# Tuning a minibinder against a bacterial DUF4143 protein

The target is a bacterial DUF4143 domain-containing protein, or possibly one domain of it: MSVATVIKYIEYLKDSFIISEVSRYDIKGRKYIGSPHKYYFEDIGLRNARLNFRQLESSHIMENILFNELRYRGYNVDVGIVEKRILDNEGKFRRNTYEVDFIATLGSRKYYVQSALDMASQEKEEQEFSLRNIDDSFKNIVVVKDIIKVHRDEDGIVTIGLMDFLQNSTSLDF

The starting design is an 80-residue minibinder: HDEARSEARRRFREARSEAEAKYEKLWSKAVELEASGGDEEEIQKVRRKAYIVDVVLIVNGEDDYAADGERILDVLRKIS

Predicted structure:
Amino acid sequence: MSVATVIKYIEYLKDSFIISEVSRYDIKGRKYIGSPHKYYFEDIGLRNARLNFRQLESSHIMENILFNELRYRGYNVDVGIVEKRILDNEGKFRRNTYEVDFIATLGSRKYYVQSALDMASQEKEEQEFSLRNIDDSFKNIVVVKDIIKVHRDEDGIVTIGLMDFLQNSTSLDF
Amino acid sequence: HDEARSEARRRFREARSEAEAKYEKLWSKAVELEASGGDEEEIQKVRRKAYIVDVVLIVNGEDDYAADGERILDVLRKIS
Repeated sequence: MSVATVIKYIEYLKDSFIISEVSRYDIKGRKYIGSPHKYYFEDIGLRNARLNFRQLESSHIMENILFNELRYRGYNVDVGIVEKRILDNEGKFRRNTYEVDFIATLGSRKYYVQSALDMASQEKEEQEFSLRNIDDSFKNIVVVKDIIKVHRDEDGIVTIGLMDFLQNSTSLDF
Repeated sequence: HDEARSEARRRFREARSEAEAKYEKLWSKAVELEASGGDEEEIQKVRRKAYIVDVVLIVNGEDDYAADGERILDVLRKIS
């Protein structure tokens, strides 16, 4: 199957509202990155994908649900990219790239949103680490699958459970 | 031996069945309200409830029967 044929299938799926295309934004450089794009299922597509493929990865499902919720609330949603120059043990500068699942913007409001499967996971620590590499003061939120009490850590990162997030329309501002 | 795990699996399947039934009832209610020219705000509230039930069914897929079942039951309690 050719690259041109794959592009046509992607455009068809987008035009049929089965998938949504998401741009990547360089947070420190304050500019969009031309490619690659990221794709998420629309709500109907997500249910069909789960039913037809038996098992999708839980982290991808949760990430997709958050994307759909942020879009439902009217936010513009981008995938965030943070580059950090670090000095390795050989004295050589290297660029490390960290991903922020979502940058949600609406007017003057801006939020950085990460997902993690549970409170005690290595994934949650990695998601929080990416947020700490952002050099601005916008709000940082980690959404977890667990049933938890909403809390804020000493760095200002808010952690909230997915179902409480979905059931409260103002949950980005907790 | 593994009696606690078998009980958790049974409770999970019951919770899932209850959520599926709730989803179908909410879906049918939204369709009926729309067909009869019902209040748009009420239609949207019912659709939102159905969506939240659908999400809990999608994200709780038998990885941990006790935890997955508890999340389903928590949503059902809050949605009613």

The target's site has a hydrophobic core of Ile61, Ile65, Leu162, Met163 and Leu166. Around it lie the stretch from Asp43 to Phe53, helical residues Glu69 and Tyr72, and a loop carrying Lys145, Asp146 and Ile147. The binder meets it with helices 2 and 3 and the loop between them.

Each round mutates the best binder so far, called the parent. All structures and binding effects here are computed, and none has been measured.

## Round 1

Once asparagine in place of Arg16 and lysine in place of Leu57 are introduced, the design is predicted to bind far more weakly. Arg16, in helix 1, has no steady target contact, and Leu57, in helix 2, only grazes the target's Arg50. Lysine might repel that arginine, but the variant cannot be placed reliably enough to tell.

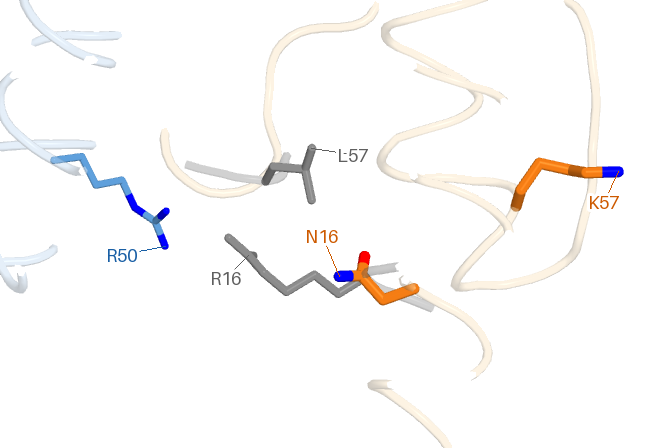
Lys57 and Asn16 laid onto the parent's pose, with the target's Arg50; old side chains are gray, new ones orange and target residues blue. Throughout, dashed lines are the polar contacts of just the one model drawn; some don't hold up in repeat predictions, and the text doesn't count them.

## Round 2

Glycine in place of Arg48, with alanine in place of Val59, likely gives a far poorer binder than the parent. Arg48, in helix 2, forms a salt bridge with the target's Glu69, rests against Tyr72 and hydrogen-bonds to the Leu166 backbone. Val59, in the loop, touches the target's Leu162 and makes a backbone hydrogen bond to Lys145. Trimming both side chains plausibly removes support, and no dependable pose emerges.

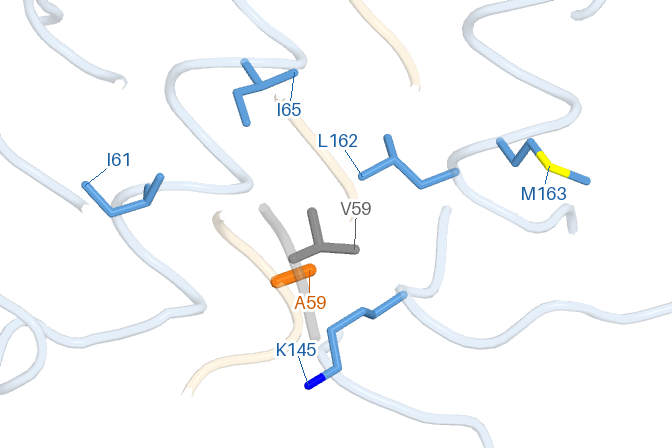
Alanine in place of Val59, with the target's Ile61, Ile65, Lys145 and Leu162.

## Round 3

For this binder, glutamine in place of Ile58 and isoleucine in place of Arg71 are predicted to be roughly neutral together. Gln58, in helix 2, keeps contact with the target's Arg50 and adds a hydrogen bond to the Ile44 backbone. Ile71, in helix 3, still lies against the target's Lys145 and Ile147, shedding both a like-charge clash with Lys145 and a salt bridge with Asp146. Gains and losses may cancel, and the parent stays.

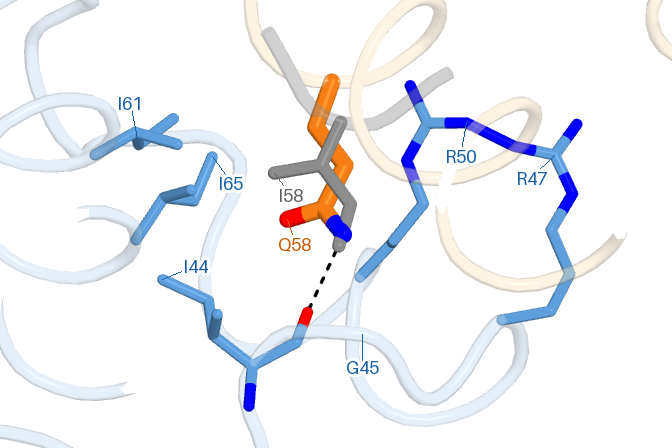
Glutamine in place of Ile58, with the target's Ile44, Arg50 and Ile61.

## Round 4

With glutamine in place of Val59 and methionine in place of Gly61, modelled binding is much worse. Glutamine puts a polar group where valine meets the target's Leu162. Gly61 has no steady contact, though glycine can permit loop shapes that other residues resist. Without a trustworthy pose, either explanation is conjecture.

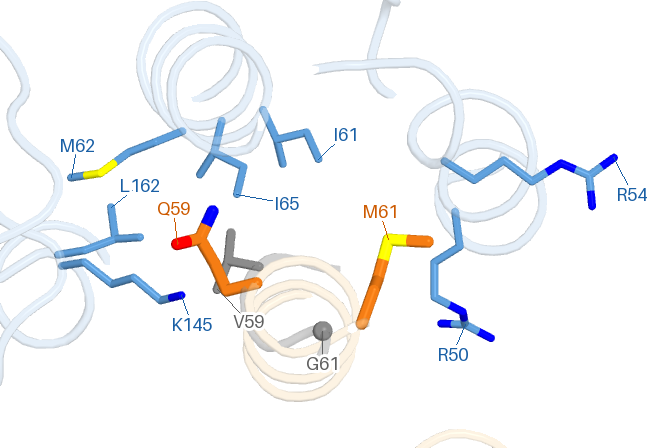
Gln59 and Met61 in the binder, with the target's Ile61, Met62, Lys145 and Leu162.

## Round 5

In this binder, alanine in place of Arg48 and tryptophan in place of Tyr51 sharply reduce predicted binding. Alanine cannot bridge to the target's Glu69, and tryptophan lacks the hydroxyl that Tyr51, in helix 2, can offer the target's Asp43. Both losses could matter, but the variant's placement is uncertain.

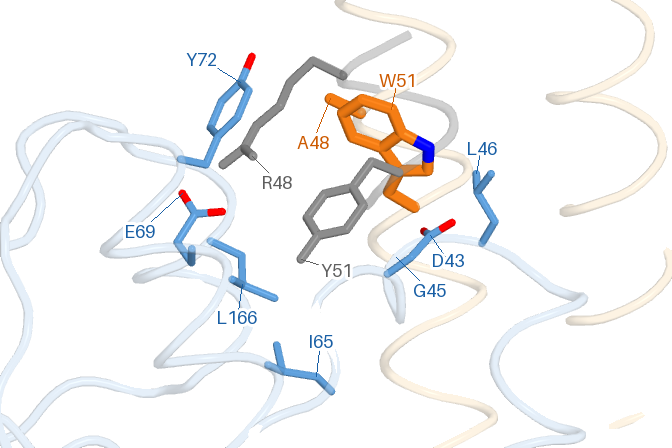
Ala48 and Trp51 in the binder, with the target's Asp43, Glu69 and Tyr72.

## Round 6

Glutamate in place of Asp68 and phenylalanine in place of Lys78 make predicted binding weaker. These helix 3 residues form salt bridges in the parent, Asp68 with the target's Lys145 and Lys78 with its Asp164. Glutamate keeps the charge but lengthens the reach, while phenylalanine removes the charge. No reliable pose shows which matters.

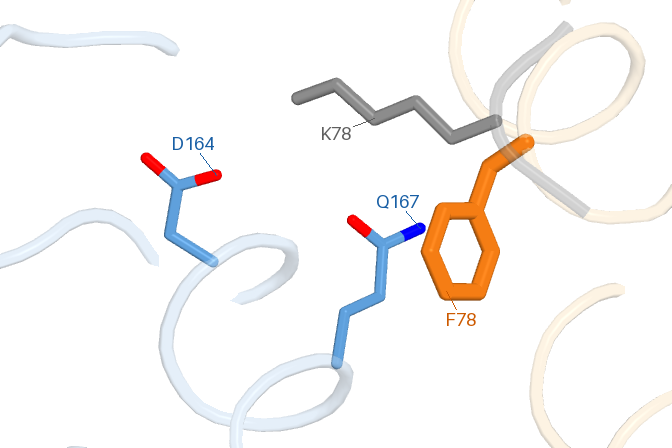
Phenylalanine in place of Lys78, with the target's Asp164 and Gln167.

## Round 7

Once arginine in place of Ile58 is introduced, the design is predicted to bind more tightly, and it becomes the parent. Isoleucine lies against the target's Arg50. Arginine keeps that contact, extends across Phe53, Ile61 and Ile65, and forms a salt bridge with Asp43. Its long aliphatic stem and charged tip seem to suit this mixed surface.

Helix 1 also engages: the binder's Tyr23 hydrogen-bonds to the backbone of the target's Asn48, and its Trp27 meets the target's Leu46.

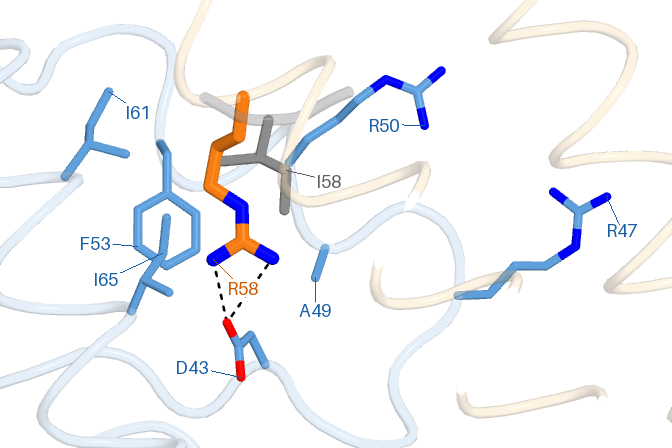
Arginine in place of Ile58, with the target's Asp43, Arg50, Phe53, Ile61 and Ile65.

## Round 8

Asparagine in place of Asp54, with isoleucine in place of Arg58, likely gives a much poorer binder than the parent. Asn54, in helix 2, still hydrogen-bonds to the target's Arg50 but cannot keep aspartate's salt bridge to it. Ile58 gives up the bridge to the target's Asp43, and helix 1 changes partners. Undoing the preceding gain probably explains part of the drop, leaving the share due to Asn54 unknown.

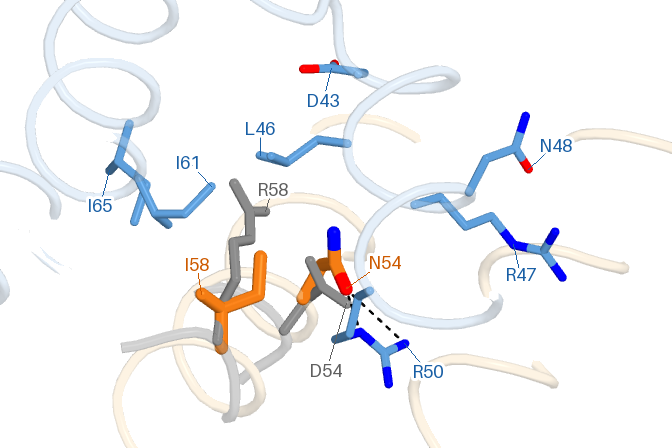
Asn54 and Ile58 in the binder, with the target's Asp43, Leu46, Arg50 and Ile61.

## Round 9

For this binder, lysine in place of Arg48 and methionine in place of Asp63 are expected to hinder binding greatly. Lysine retains the bonds to the target's Glu69 and Leu166 but loses Tyr72, while loop position 63 goes from marginal contact to no steady contact. The binder's Tyr23 also leaves the target's Asn48. Arginine's flat tip may offer more than charge, although every replacement of Arg48 so far comes with another mutation.

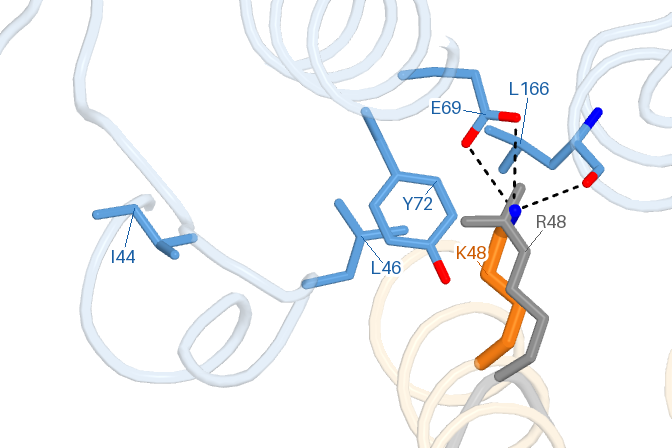
Lysine in place of Arg48, with the target's Leu46, Glu69, Tyr72 and Leu166.

## Round 10

With aspartate in place of Lys78, computed binding is far worse. In this parent, lysine only skims the target's Asp164, and aspartate just brushes Gln167. A negative charge near Asp164 may be unwelcome, and the binder's Tyr23 again loses the target's Asn48. The faint local contacts do not explain so large an effect.

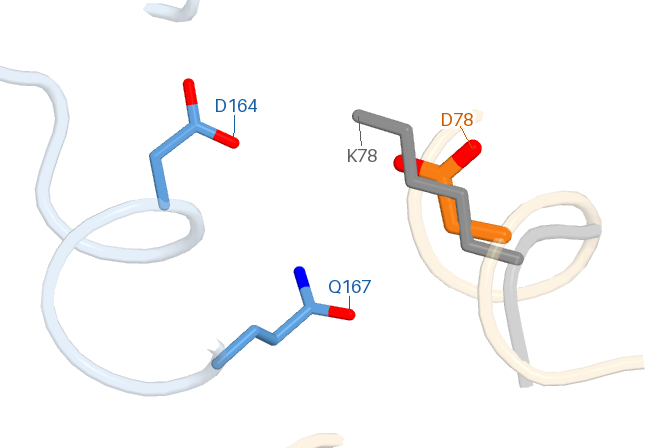
Aspartate in place of Lys78, with the target's Asp164 and Gln167.

## Round 11

In this binder, threonine in place of Tyr23 and tyrosine in place of Val75 greatly reduce predicted binding. Thr23 loses the target's Asn48. Tyr75, in helix 3, keeps the target's Met163 and adds Gln167, but the pose shifts and the binder's Tyr51 loses its hydrogen bond to the target's Asp43. Lost reach at position 23 or extra bulk at 75 could be responsible.

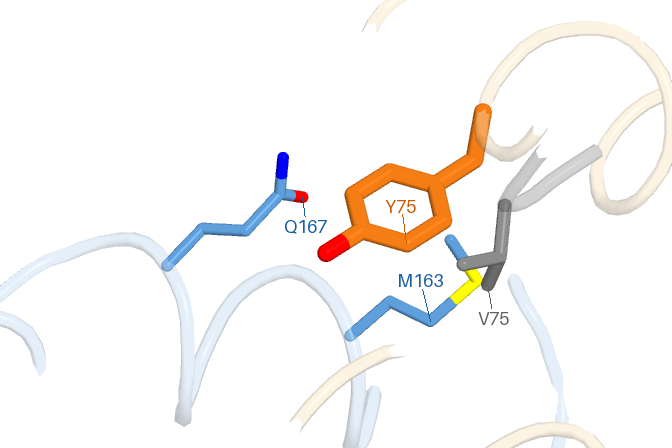
Tyrosine in place of Val75, with the target's Met163 and Gln167.

## Round 12

Arginine in place of Lys45 and tyrosine in place of Asp74 make predicted binding stronger, and both are carried forward. Position 45, in helix 2, has no steady contact before or after. Asp74, in helix 3, touches the target's Ile147, whereas tyrosine also reaches Met163 and hydrogen-bonds to Asp164. An aromatic ring plausibly suits these hydrophobic neighbors better than a carboxylate, though its effect is not isolated.

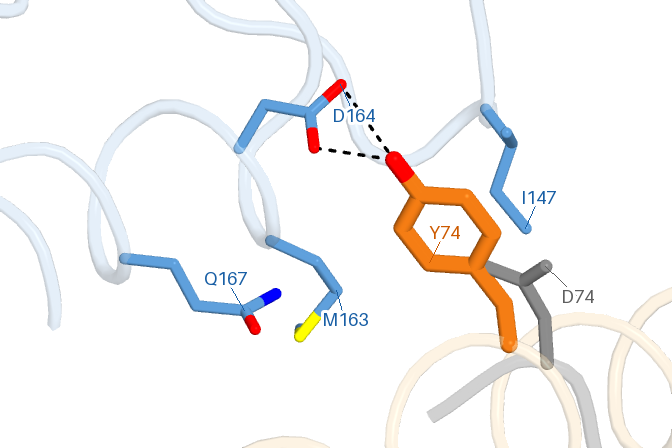
Tyrosine in place of Asp74, with the target's Ile147, Met163 and Asp164.

## Round 13

Once serine in place of Tyr51 and leucine in place of Val59 are introduced, the design is predicted to bind more weakly. Serine forfeits the hydrogen bond to the target's Asp43 and the packing against Ile44. Leucine reaches further than valine, to the target's Ile61, Met62 and Ile65. Any benefit from that may be outweighed by the missing tyrosine.

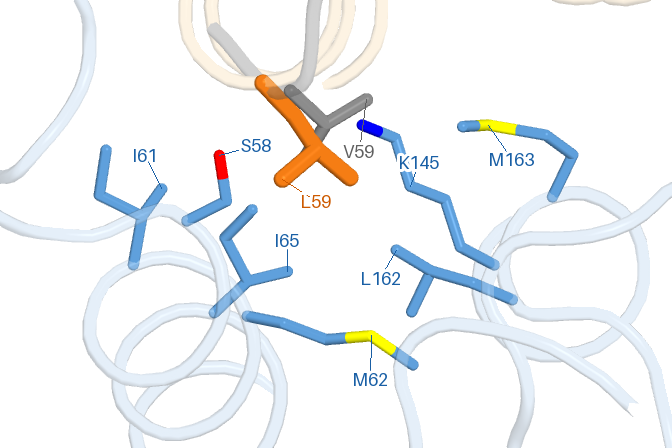
Leucine in place of Val59, with the target's Ile61, Met62, Ile65 and Lys145.

## Round 14

Phenylalanine in place of both Tyr23 and Asp54 likely gives a far poorer binder than the parent. Phe23 lacks the hydroxyl to bond with the target's Asn48 and lies against Arg50 instead. Phe54 touches the target's Ala49, Arg50 and Phe53 but loses the salt bridge and hydrogen bond to Arg50. Hydrophobic contact appears a poor substitute for these polar pairings.

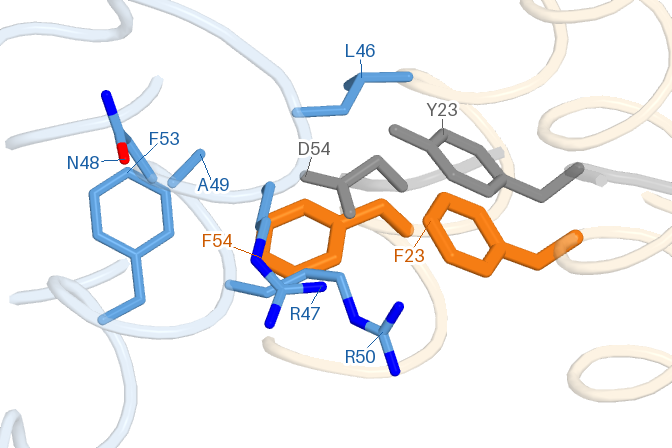
Phe23 and Phe54 in the binder, with the target's Asn48, Ala49, Arg50 and Phe53.

## Round 15

For this binder, phenylalanine in place of Val56 and leucine in place of Ile79 are predicted to help binding, giving a new parent. Phe56, in helix 2, adds the target's Leu162 to valine's contact with Met163. Position 79, in helix 3, moves from grazing the target's Gln167 to resting on Met163. The binder's Ile52 and Lys78 also meet that methionine, while Tyr74 leaves it. Fuller hydrophobic cover probably accounts for the shared gain.

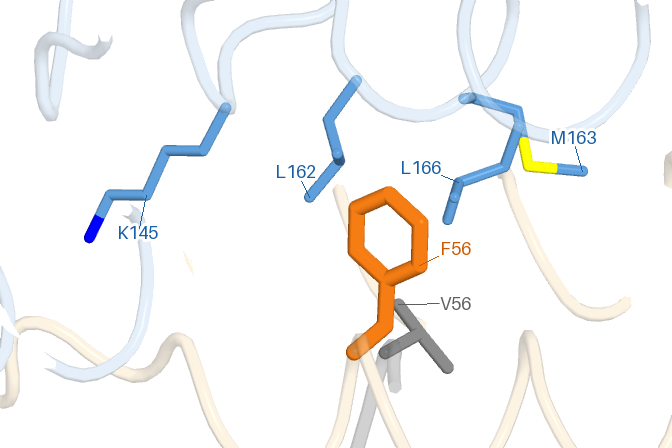
Phenylalanine in place of Val56, with the target's Leu162, Met163 and Leu166.

## Round 16

With leucine in place of Glu20 and tyrosine in place of Phe56, modelled binding is much worse. Glu20, in helix 1, is just within reach of the target's Arg50, while leucine makes no steady contact. Tyr56 keeps the target's Leu162 and Met163 and adds a hydrogen bond to the Met163 backbone, but the binder's Tyr23 loses the target's Asn48. Burying a hydroxyl or removing an acid near Arg50 could be costly, and the contacts do not settle which.

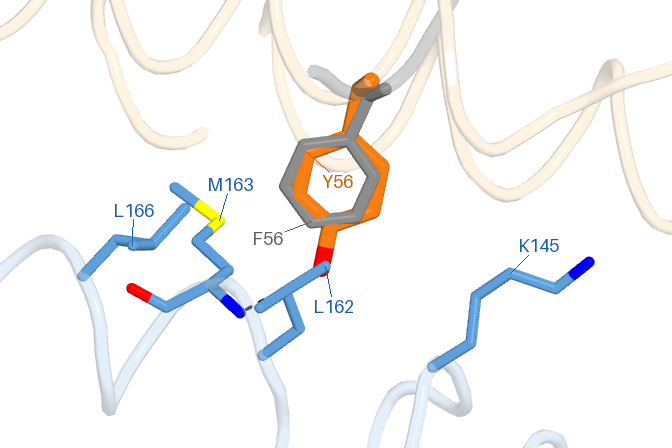
Tyrosine in place of Phe56, with the target's Lys145, Leu162 and Met163.

## The final design

The best design overall comes from round 15: HDEARSEARRRFREARSEAEAKYEKLWSKAVELEASGGDEEEIQRVRRKAYIVDVFLRVNGEDDYAADGERILYVLRKLS

It carries Arg45, Phe56, Arg58, Tyr74 and Leu79. It is predicted to bind far better than the start, with a confidently modelled interface.

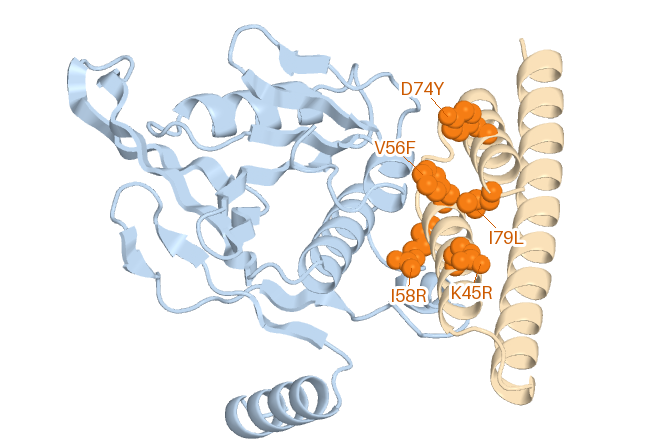
The final complex, with the target pale blue, the binder pale orange and side chains that differ from the start as orange spheres.

## What this target wants from a binder

The predictions favor hydrophobic cover over the target's Ile65, Leu162, Met163 and Leu166, supplied by the binder's Ile52, Val55, Phe56, Val59, Val75 and Leu79. The binder's Tyr74 adds an aromatic ring against the target's Ile147.

Around that core, they favor matched polar partners. The clearest is a long, positive side chain at binder position 58, where arginine crosses the target's Phe53 and Ile61 to reach Asp43. Paired mutations also support keeping the binder's Arg48 for the target's Glu69 and Tyr72, Tyr51 for Asp43, Asp54 for Arg50, and Tyr23 for Asn48.

They most directly disfavor aspartate at binder position 78. With less certainty, they argue against shrinking positions 48 and 51, neutralizing position 54, and putting tyrosine at 56 or 75. Added local contacts are not enough by themselves, since several variants that gain them while losing the link between the binder's Tyr23 and the target's Asn48 are predicted to bind much more weakly.